An exposed β-strand edge poses a chemical problem for a binder: its backbone polar groups need partners once water is displaced, and the side chains around it need a surface of matching shape and charge. The site considered here, on a DUF3800 domain-containing protein from Rhodococcus, combines such a strand with neighbouring helices and loops.

The target sequence is: MHAFIDESKRGEYALCAGTVATVDLTLLRRQMNALRPPGHTRIHMTGVGKKLAPKIVSEVARLEATSRLYVVGSKKMNEGQARDVALAAAIRDLAQMPVTNLVIESCDQDREDNRIIREQLGAAPFRYTHDPPTNPLLWIPDVHAWAWGRGGSMRAKIAHRSPL

The starting design, a 90-residue minibinder, is: MYSREELREALEFMLRVMGDAPDEGDPIFMILPGPDGKPAFFPIDRRDVREARRILELLERDPEEFERRARELLERARRAAERRLGRAAR

Co-folded model of the target and the binder:
Amino acid sequence: MHAFIDESKRGEYALCAGTVATVDLTLLRRQMNALRPPGHTRIHMTGVGKKLAPKIVSEVARLEATSRLYVVGSKKMNEGQARDVALAAAIRDLAQMPVTNLVIESCDQDREDNRIIREQLGAAPFRYTHDPPTNPLLWIPDVHAWAWGRGGSMRAKIAHRSPL
Amino acid sequence: MYSREELREALEFMLRVMGDAPDEGDPIFMILPGPDGKPAFFPIDRRDVREARRILELLERDPEEFERRARELLERARRAAERRLGRAAR
């Protein structure tokens, strides 16, 4: 199983981990690329128009991928602190699953992310890397986090999907 | 020990995160300050969201009962997280 992590800063800080069976990686990469708007290098839901967003959410909701959302409820934390706390929770949770590879969207916190993972897990049970936002499998957690934060019909589309 | 204000904020946060989400679906977890002020991890049971709404209704008419039930809910959720993550950490 592979995991893909992205963050959402819409309202409360949230971190999302999408999980994918290894046998589905090639198919899911192709499916996500097919959903990417023409002329764009990625799916980024905050930049997607009102007509296209429902289609993307519905298609992602049908994929063979599971979403895990970690939401921070403290006003006293800055974004870096919130990320550290959410990442610590997410990697401890993922360590209970048969995850062999973790991919995190690269940002200016890559070194801090690595420190957190070493602190929490020591010798992690998975390999982990930071990839650019052009990795199509990173768009899966982006879409899930956005749809949940949006609420209403968008949340409804993902809330009725696959068993936990 | 959570203050009454902290209990209210925690339950209100749980309602904001989950809203009217159905009982089944992908997992959601919330992270709140623990009683010692350090971050505590709480998996959200969707049934606990309905309980939190009922508990919040007590705040004005019976604040002591509100506090008892809110503490019980949060402590139950915290123990569930410890079983999940503590087993892995050992």
């Amino acid at each position: 199983m592979h995991a893909f992590i992205d963050e959402s800063k819409r309202g409360e800080y949230a971190l999302c981990a999408g999980t994918v069976a290894t046998v589905d990686l090639t198919l899911l990469r192709r499916q996500m690329n097919a959903l990417r708007p023409p002329g764009h290098t990625r799916i980024h839901m905050t930049g997607v128009g009102k007509k296209l967003a429902p289609k993307i959410v519905s298609e992602v909701a049908r994929l063979e991928a599971t979403s895990r959302l970690y939401v921070v409820g403290s006003k006293k934390m800055n974004e870096g602190q919130a990320r550290d706390v959410a990442l610590a929770a997410a990697i401890r949770d993922l360590a209970q699953m048969p995850v062999t590879n973790l991919v995190i969207e690269s940002c200016d916190q890559d070194r801090e992310d690595n420190r957190i993972i070493r602190e929490q897990l020591g010798a992690a049970p998975f390999r982990y890397t930071h990839d650019p936002p052009t990795n199509p499998l990173l768009w899966i957690p982006d879409v899930h986090a956005w749809a949940w934060g949006r609420g209403g019909s968008m949340r409804a589309k993902i809330a009725h999907r696959s068993p936990l | 020990m959570y203050s009454r204000e902290e209990l209210r904020e925690a339950l209100e946060f749980m309602l904001r995160v989950m809203g009217d989400a159905p009982d089944e679906g992908d997992p959601i977890f919330m992270i709140l300050p623990g009683p010692d002020g350090k971050p505590a991890f709480f998996p959200i049971d969707r049934r606990d969201v309905r309980e939190a709404r009922r508990i919040l209704e007590l705040l004005e008419r019976d604040p002591e009962e509100f506090e008892r039930r809110a503490r019980e809910l949060l402590e139950r959720a915290r123990r569930a997280a410890e079983r999940r993550l503590g087993r892995a950490a050992r």

The binder's first strand pairs with target Leu69, Val71 and Gly73, while its first and third helices touch the surface on either side. All structures and outcomes described here are computed, and none is measured. Each mutant is compared with the parent, the best design so far, and mutations are always in the binder.

Glu24→Asp makes no appreciable difference to the score. The loop glutamate only grazes target Ala159, and the shorter aspartate has no lasting partner, so there seems to be little at stake. The parent stays.

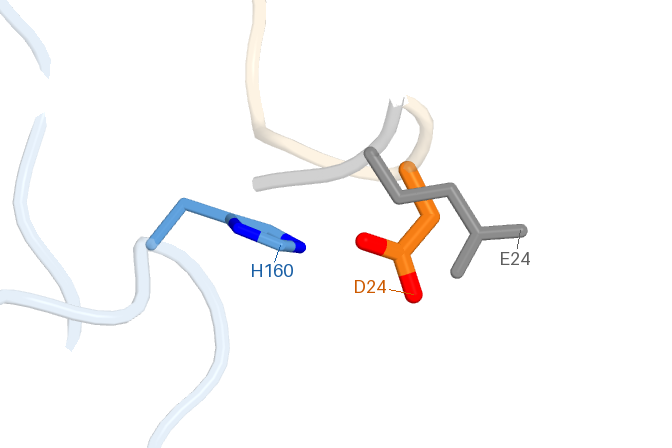
Glu24→Asp near target His160, with the old side chain gray, the new one orange and target residues blue. Each close-up shows one of several predicted models, with close polar atoms joined by dashes; the description keeps to bonds found in a majority of the models.

Pro27→Thr/Ile31→Gly is predicted to bind far more weakly and is dropped. In the first strand, Gly31 keeps the backbone hydrogen bonds but gives up isoleucine's contacts with target Val72, Val85, Ala86 and Ala89. Thr27 loses proline's pairing with target Leu69. Uncovering the hydrophobic patch is a plausible cost, though the two mutations cannot be separated.

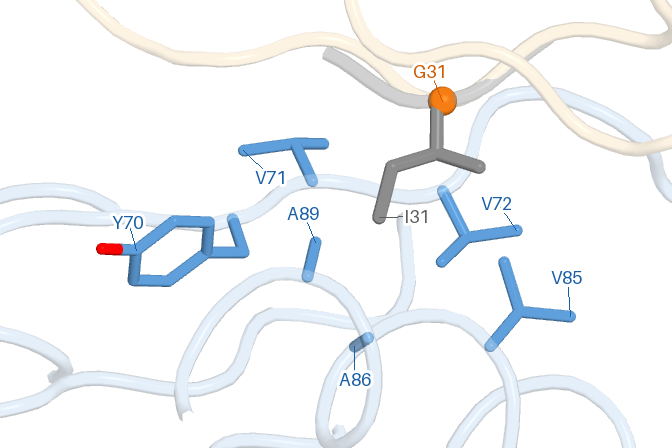
Ile31→Gly beside target Val72, Val85, Ala86 and Ala89.

Phe29→Ile is expected to help, and this mutant becomes the parent. Phenylalanine lies against target Arg68, Tyr70 and Asp93; isoleucine keeps only Tyr70, along with the backbone bonds to Leu69 and Val71. The reduced contact does not explain the gain, but β-branched residues favor strands, and a smaller side chain may sit more easily here.

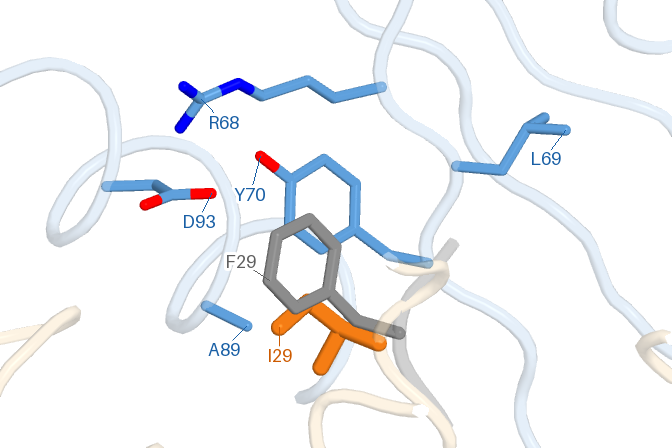
Phe29→Ile among target Arg68, Tyr70 and Asp93.

With Ala89→Met, predicted binding is about the same. Near the binder's C-terminus, alanine brushes target Glu119 and Gln120, whereas methionine rests on target Arg92. The new contact brings no net benefit, and the mutation is not kept.

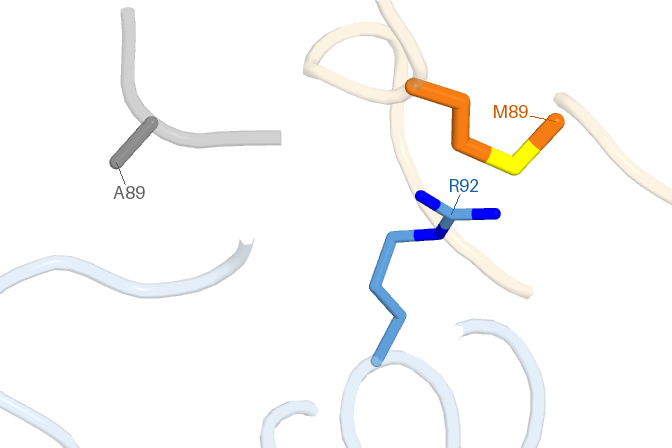
Ala89→Met by target Arg92, with the old binder overlaid on the new pose.

Ile31→Leu/Pro33→His/Pro39→Met/Arg90→Tyr is far inferior by the score and is discarded. Leu31 still covers the hydrophobic patch, and His33 and Met39 both reach target Met77. Tyr90, however, loses arginine's hydrogen bond to the backbone of target Glu119, and binder Leu85 and Gly86 let go of target Arg92. That loosening may matter, as may the changed shape of the strand residues.

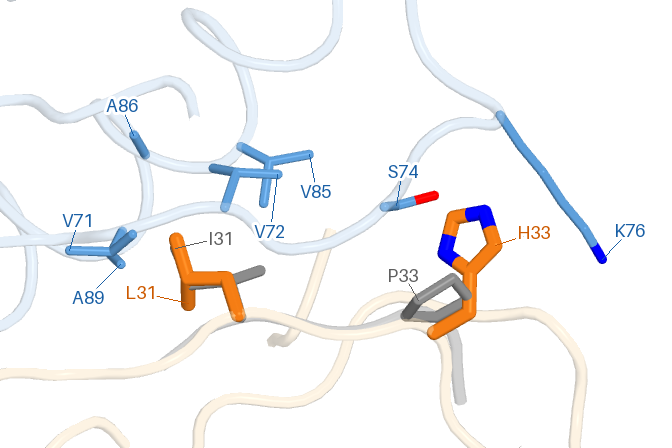
Ile31→Leu/Pro33→His near target Val72, Ser74, Lys76 and Val85.

Gly86→Asn is expected to hurt, so the parent stands. This glycine, just past the third helix, hydrogen-bonds through its backbone to target Arg92. Asparagine finds no stable partner, and binder Arg84 and Leu85 no longer rest against target Asp93. Glycine probably permits a backbone geometry that a side chain disturbs.

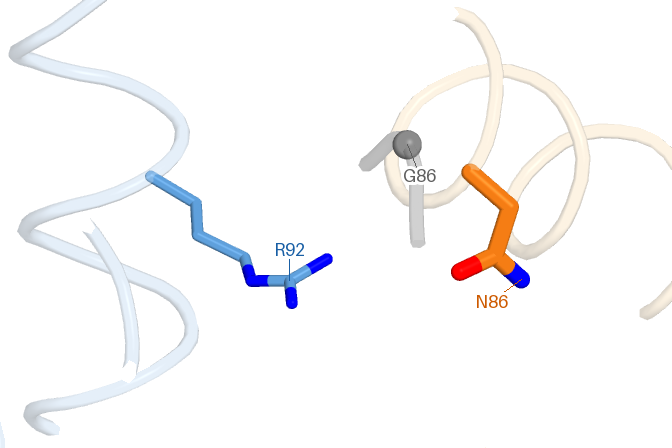
Gly86→Asn near target Arg92, with the old binder superimposed on the new pose.

Ala21→Val/Glu24→Asp/Pro27→Gln/Ala89→Arg is predicted to bind more tightly, and all four mutations are carried forward. In the loop after the first helix, Val21 meets target Arg155 and Ala159, where alanine had no regular contact. In the tail, Arg89 lies along target Gln120, Leu121 and Gly122. Asp24 and Gln27 make little contact. The longer reach at 21 and 89 could account for the gain, but neither is tested alone.

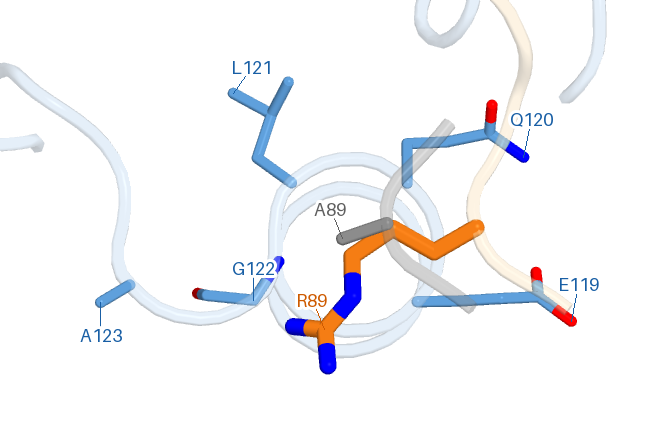
Ala89→Arg alongside target Gln120, Leu121 and Gly122.

Val21→Thr/Met30→Gln is expected to hurt greatly and is set aside. Threonine replaces one of valine's methyl groups with a hydroxyl, loses target Arg155 and only skims Ala159. Strand position 30 scarcely reaches target Val71 with either residue. Binder Phe13 and Val17 also lose contacts, which suggests that the added polarity unsettles the first helix against the target.

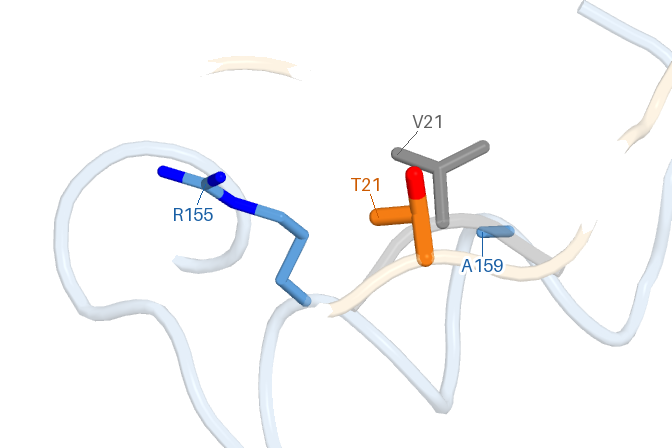
Val21→Thr next to target Arg155 and Ala159.

Pro39→Leu/Arg84→Ser scores far below the parent, which is retained. Leu39, in the second strand, touches target Val85 just as proline does. In the third helix, serine cannot reproduce arginine's salt bridge with target Asp93, although it removes a positive charge near target Arg68. The lost bridge is the most visible explanation, but proline may also have a structural role.

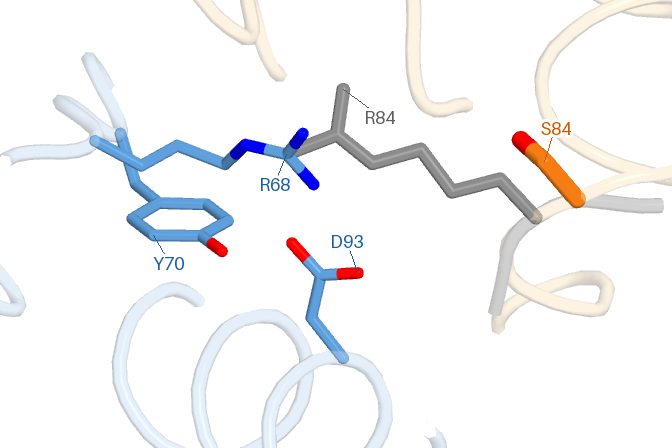
Arg84→Ser near target Arg68, Tyr70 and Asp93.

Asp26→Ser/Met30→Ala is predicted to bind more weakly and is not adopted. Loop residue Asp26 hydrogen-bonds to the backbone of target His160, Arg161 and Ser162, and serine replaces this with no lasting contact. Ala30 remains at the margin of the interface. The loop appears to lose an anchor, though trimming methionine could also affect the binder's own fold.

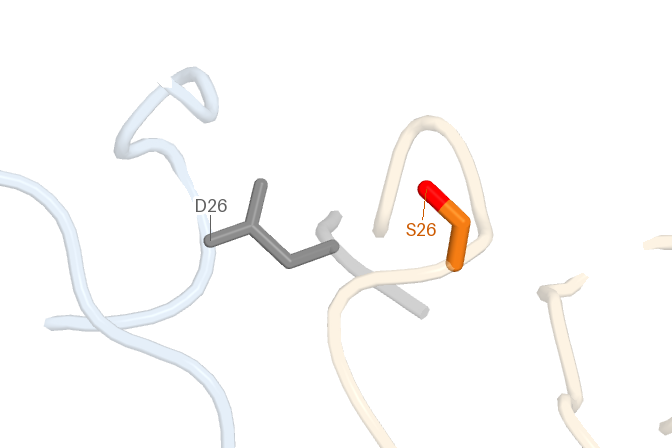
Asp26→Ser, with the old binder overlaid on the new pose and no target residue near enough to draw.

Gly19→Glu/Asp26→Leu/Ile29→Asp/Pro33→Met comes out level with the parent, which stays. Leu26 exchanges aspartate's hydrogen bonds for contacts with target Ser67, Leu69, His144 and Ile158. Asp29 forms a salt bridge with target Arg68 but sits close to the like charge of target Asp93. Glu19 and Met33 keep their predecessors' contacts. Gains and losses may be cancelling.

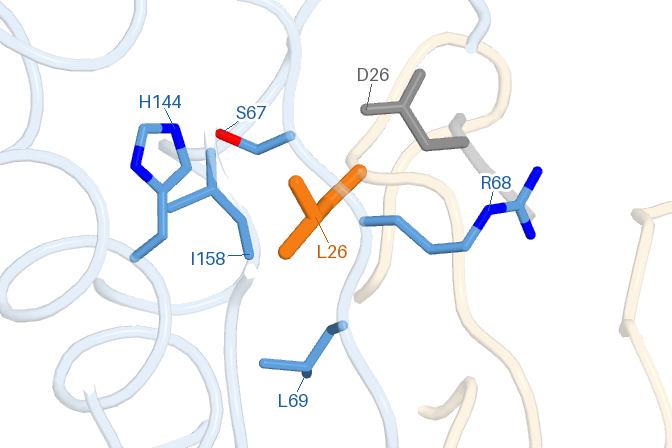
Asp26→Leu among target Ser67, Leu69, His144 and Ile158, with the old binder superimposed on the new pose.

Gly19→Ala/Asp26→Pro is superior by the score and becomes the new parent. Ala19 preserves the backbone bond to target Arg155. Pro26 gives up aspartate's hydrogen bonds to settle against target Ser67, Leu69 and Ile158, while binder Asp24 takes over the backbone pairing with target His160. Both mutations restrict backbone motion, so a stiffer loop with a nonpolar contact is a reasonable, if unproven, explanation.

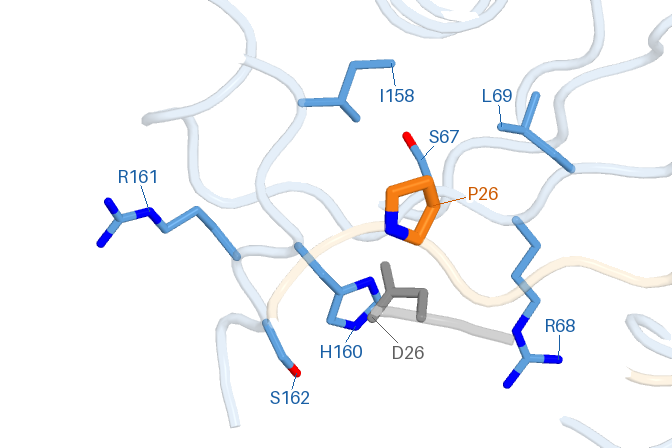
Asp26→Pro near target Ser67, Leu69, Ile158 and His160.

Pro22→Glu/Met30→Val/Ile31→Thr/Phe41→Tyr is expected to hurt severely and is dropped. The mutant cannot be placed reliably on the target, so its contacts are unknown. In the parent, Pro22 touches target Ala156 and Ile158, Ile31 covers the hydrophobic patch, and Phe41 meets target Ala89. Making all of these more polar may remove too much nonpolar surface.

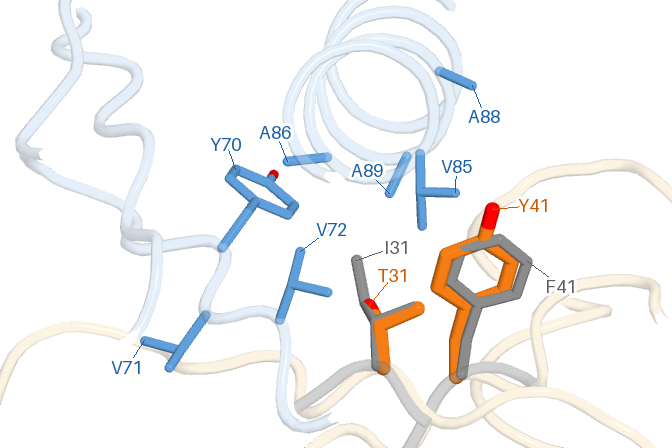
Ile31→Thr/Phe41→Tyr near target Tyr70, Val72, Val85 and Ala89.

Phe13→Tyr/Ile29→Val/Leu85→Trp/Ala88→Glu leaves predicted binding essentially unchanged and is not kept. In the first helix, Tyr13 adds hydrogen bonds to the backbone of target Val72 and Gly73; in the third, Trp85 adds one to target Asp93. Val29 behaves like isoleucine, and Glu88 stays peripheral. The new bonds may only repay the cost of removing water from their polar groups.

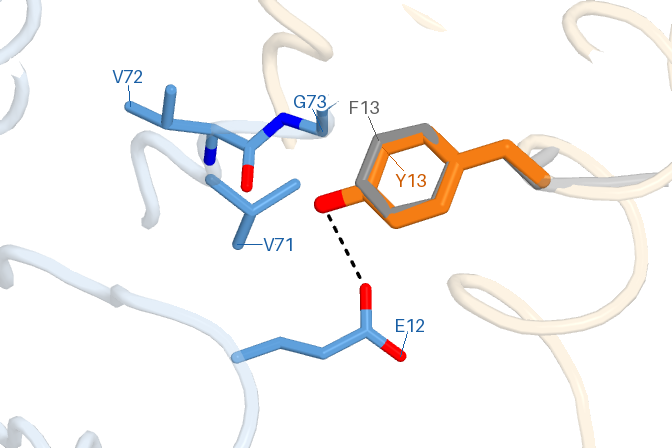
Phe13→Tyr beside target Glu12, Val71, Val72 and Gly73.

Asp20→Ser is neutral by the score, and the parent remains. Both loop residues lie against target Gly152, a contact that apparently does not need a negative charge.

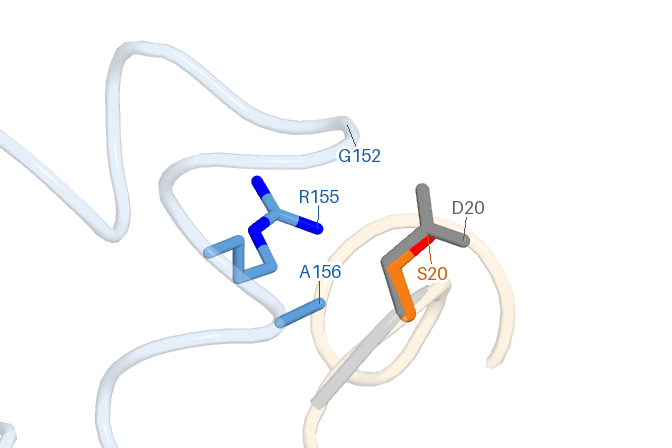
Asp20→Ser near target Gly152, Arg155 and Ala156.

For Gly86→Asp, the prediction is weaker binding, and the glycine stays. As with asparagine, the backbone bond to target Arg92 disappears, and binder Arg84 and Leu85 lose their close fit to target Asp93. A negative charge that might attract Arg92 does not compensate, which again points to backbone geometry.

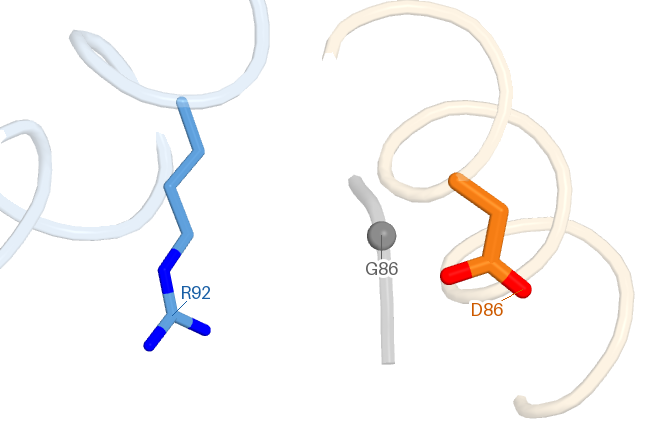
Gly86→Asp near target Arg92.

Pro22→Arg is expected neither to help nor to hurt, and is not adopted. Arginine abandons proline's contacts with target Ala156 and Ile158 and approaches the like charge of target Arg161. New hydrogen bonds, from binder Asp20 to target Gly152 and from binder Gln27 to target Ser67 and Arg68, may offset this.

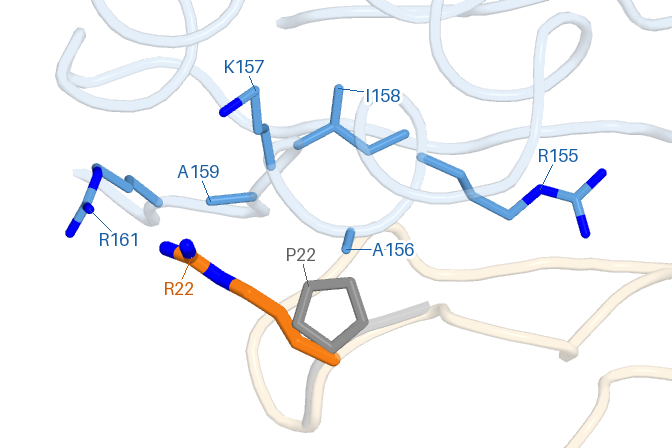
Pro22→Arg near target Ala156, Ile158 and Arg161.

The best design overall carries Gly19→Ala/Ala21→Val/Glu24→Asp/Asp26→Pro/Pro27→Gln/Phe29→Ile/Ala89→Arg. It is predicted, with a confidently modelled interface, to bind far more tightly than the starting design.

Its sequence is: MYSREELREALEFMLRVMADVPDDGPQIIMILPGPDGKPAFFPIDRRDVREARRILELLERDPEEFERRARELLERARRAAERRLGRARR

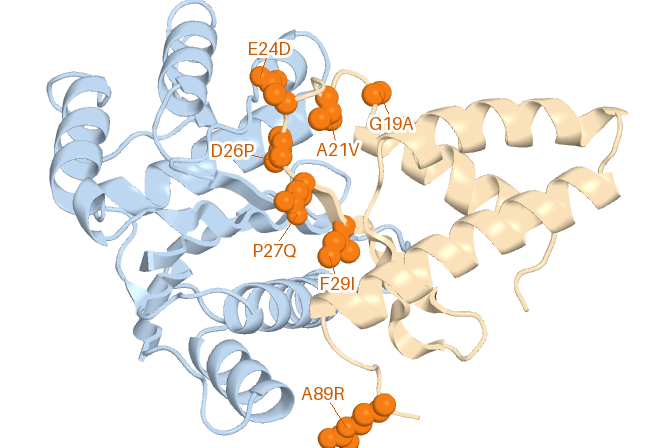
The final complex, with the target pale blue, the binder pale orange and side chains that differ from the start as orange spheres.

Against this target, the predictions favor a strand whose backbone, at binder positions 27, 29 and 31, pairs with target Leu69, Val71 and Gly73. Isoleucine is preferred to phenylalanine at 29, and it suits 31, over target Val72, Val85 and Ala86. Every mutant that changes binder Ile31, Met30 or Pro39 fares worse, although each carries other mutations too.

On one flank, the favored binder has an aromatic ring at 13 and compact nonpolar loop residues: Val21 against target Arg155, and Pro26 against target Leu69 and Ile158. Binder positions 20 and 22 tolerate change. On the other flank, it keeps Arg84 for the salt bridge with target Asp93, a large hydrophobic residue at 85, and Gly86 for the backbone bond to target Arg92.

The predictions argue against asparagine or aspartate at binder position 86 and, less certainly, against shrinking Arg84 or making the nonpolar contacts at 21 and 31 polar. They also show that extra hydrogen bonds or bulk do not by themselves make a better design.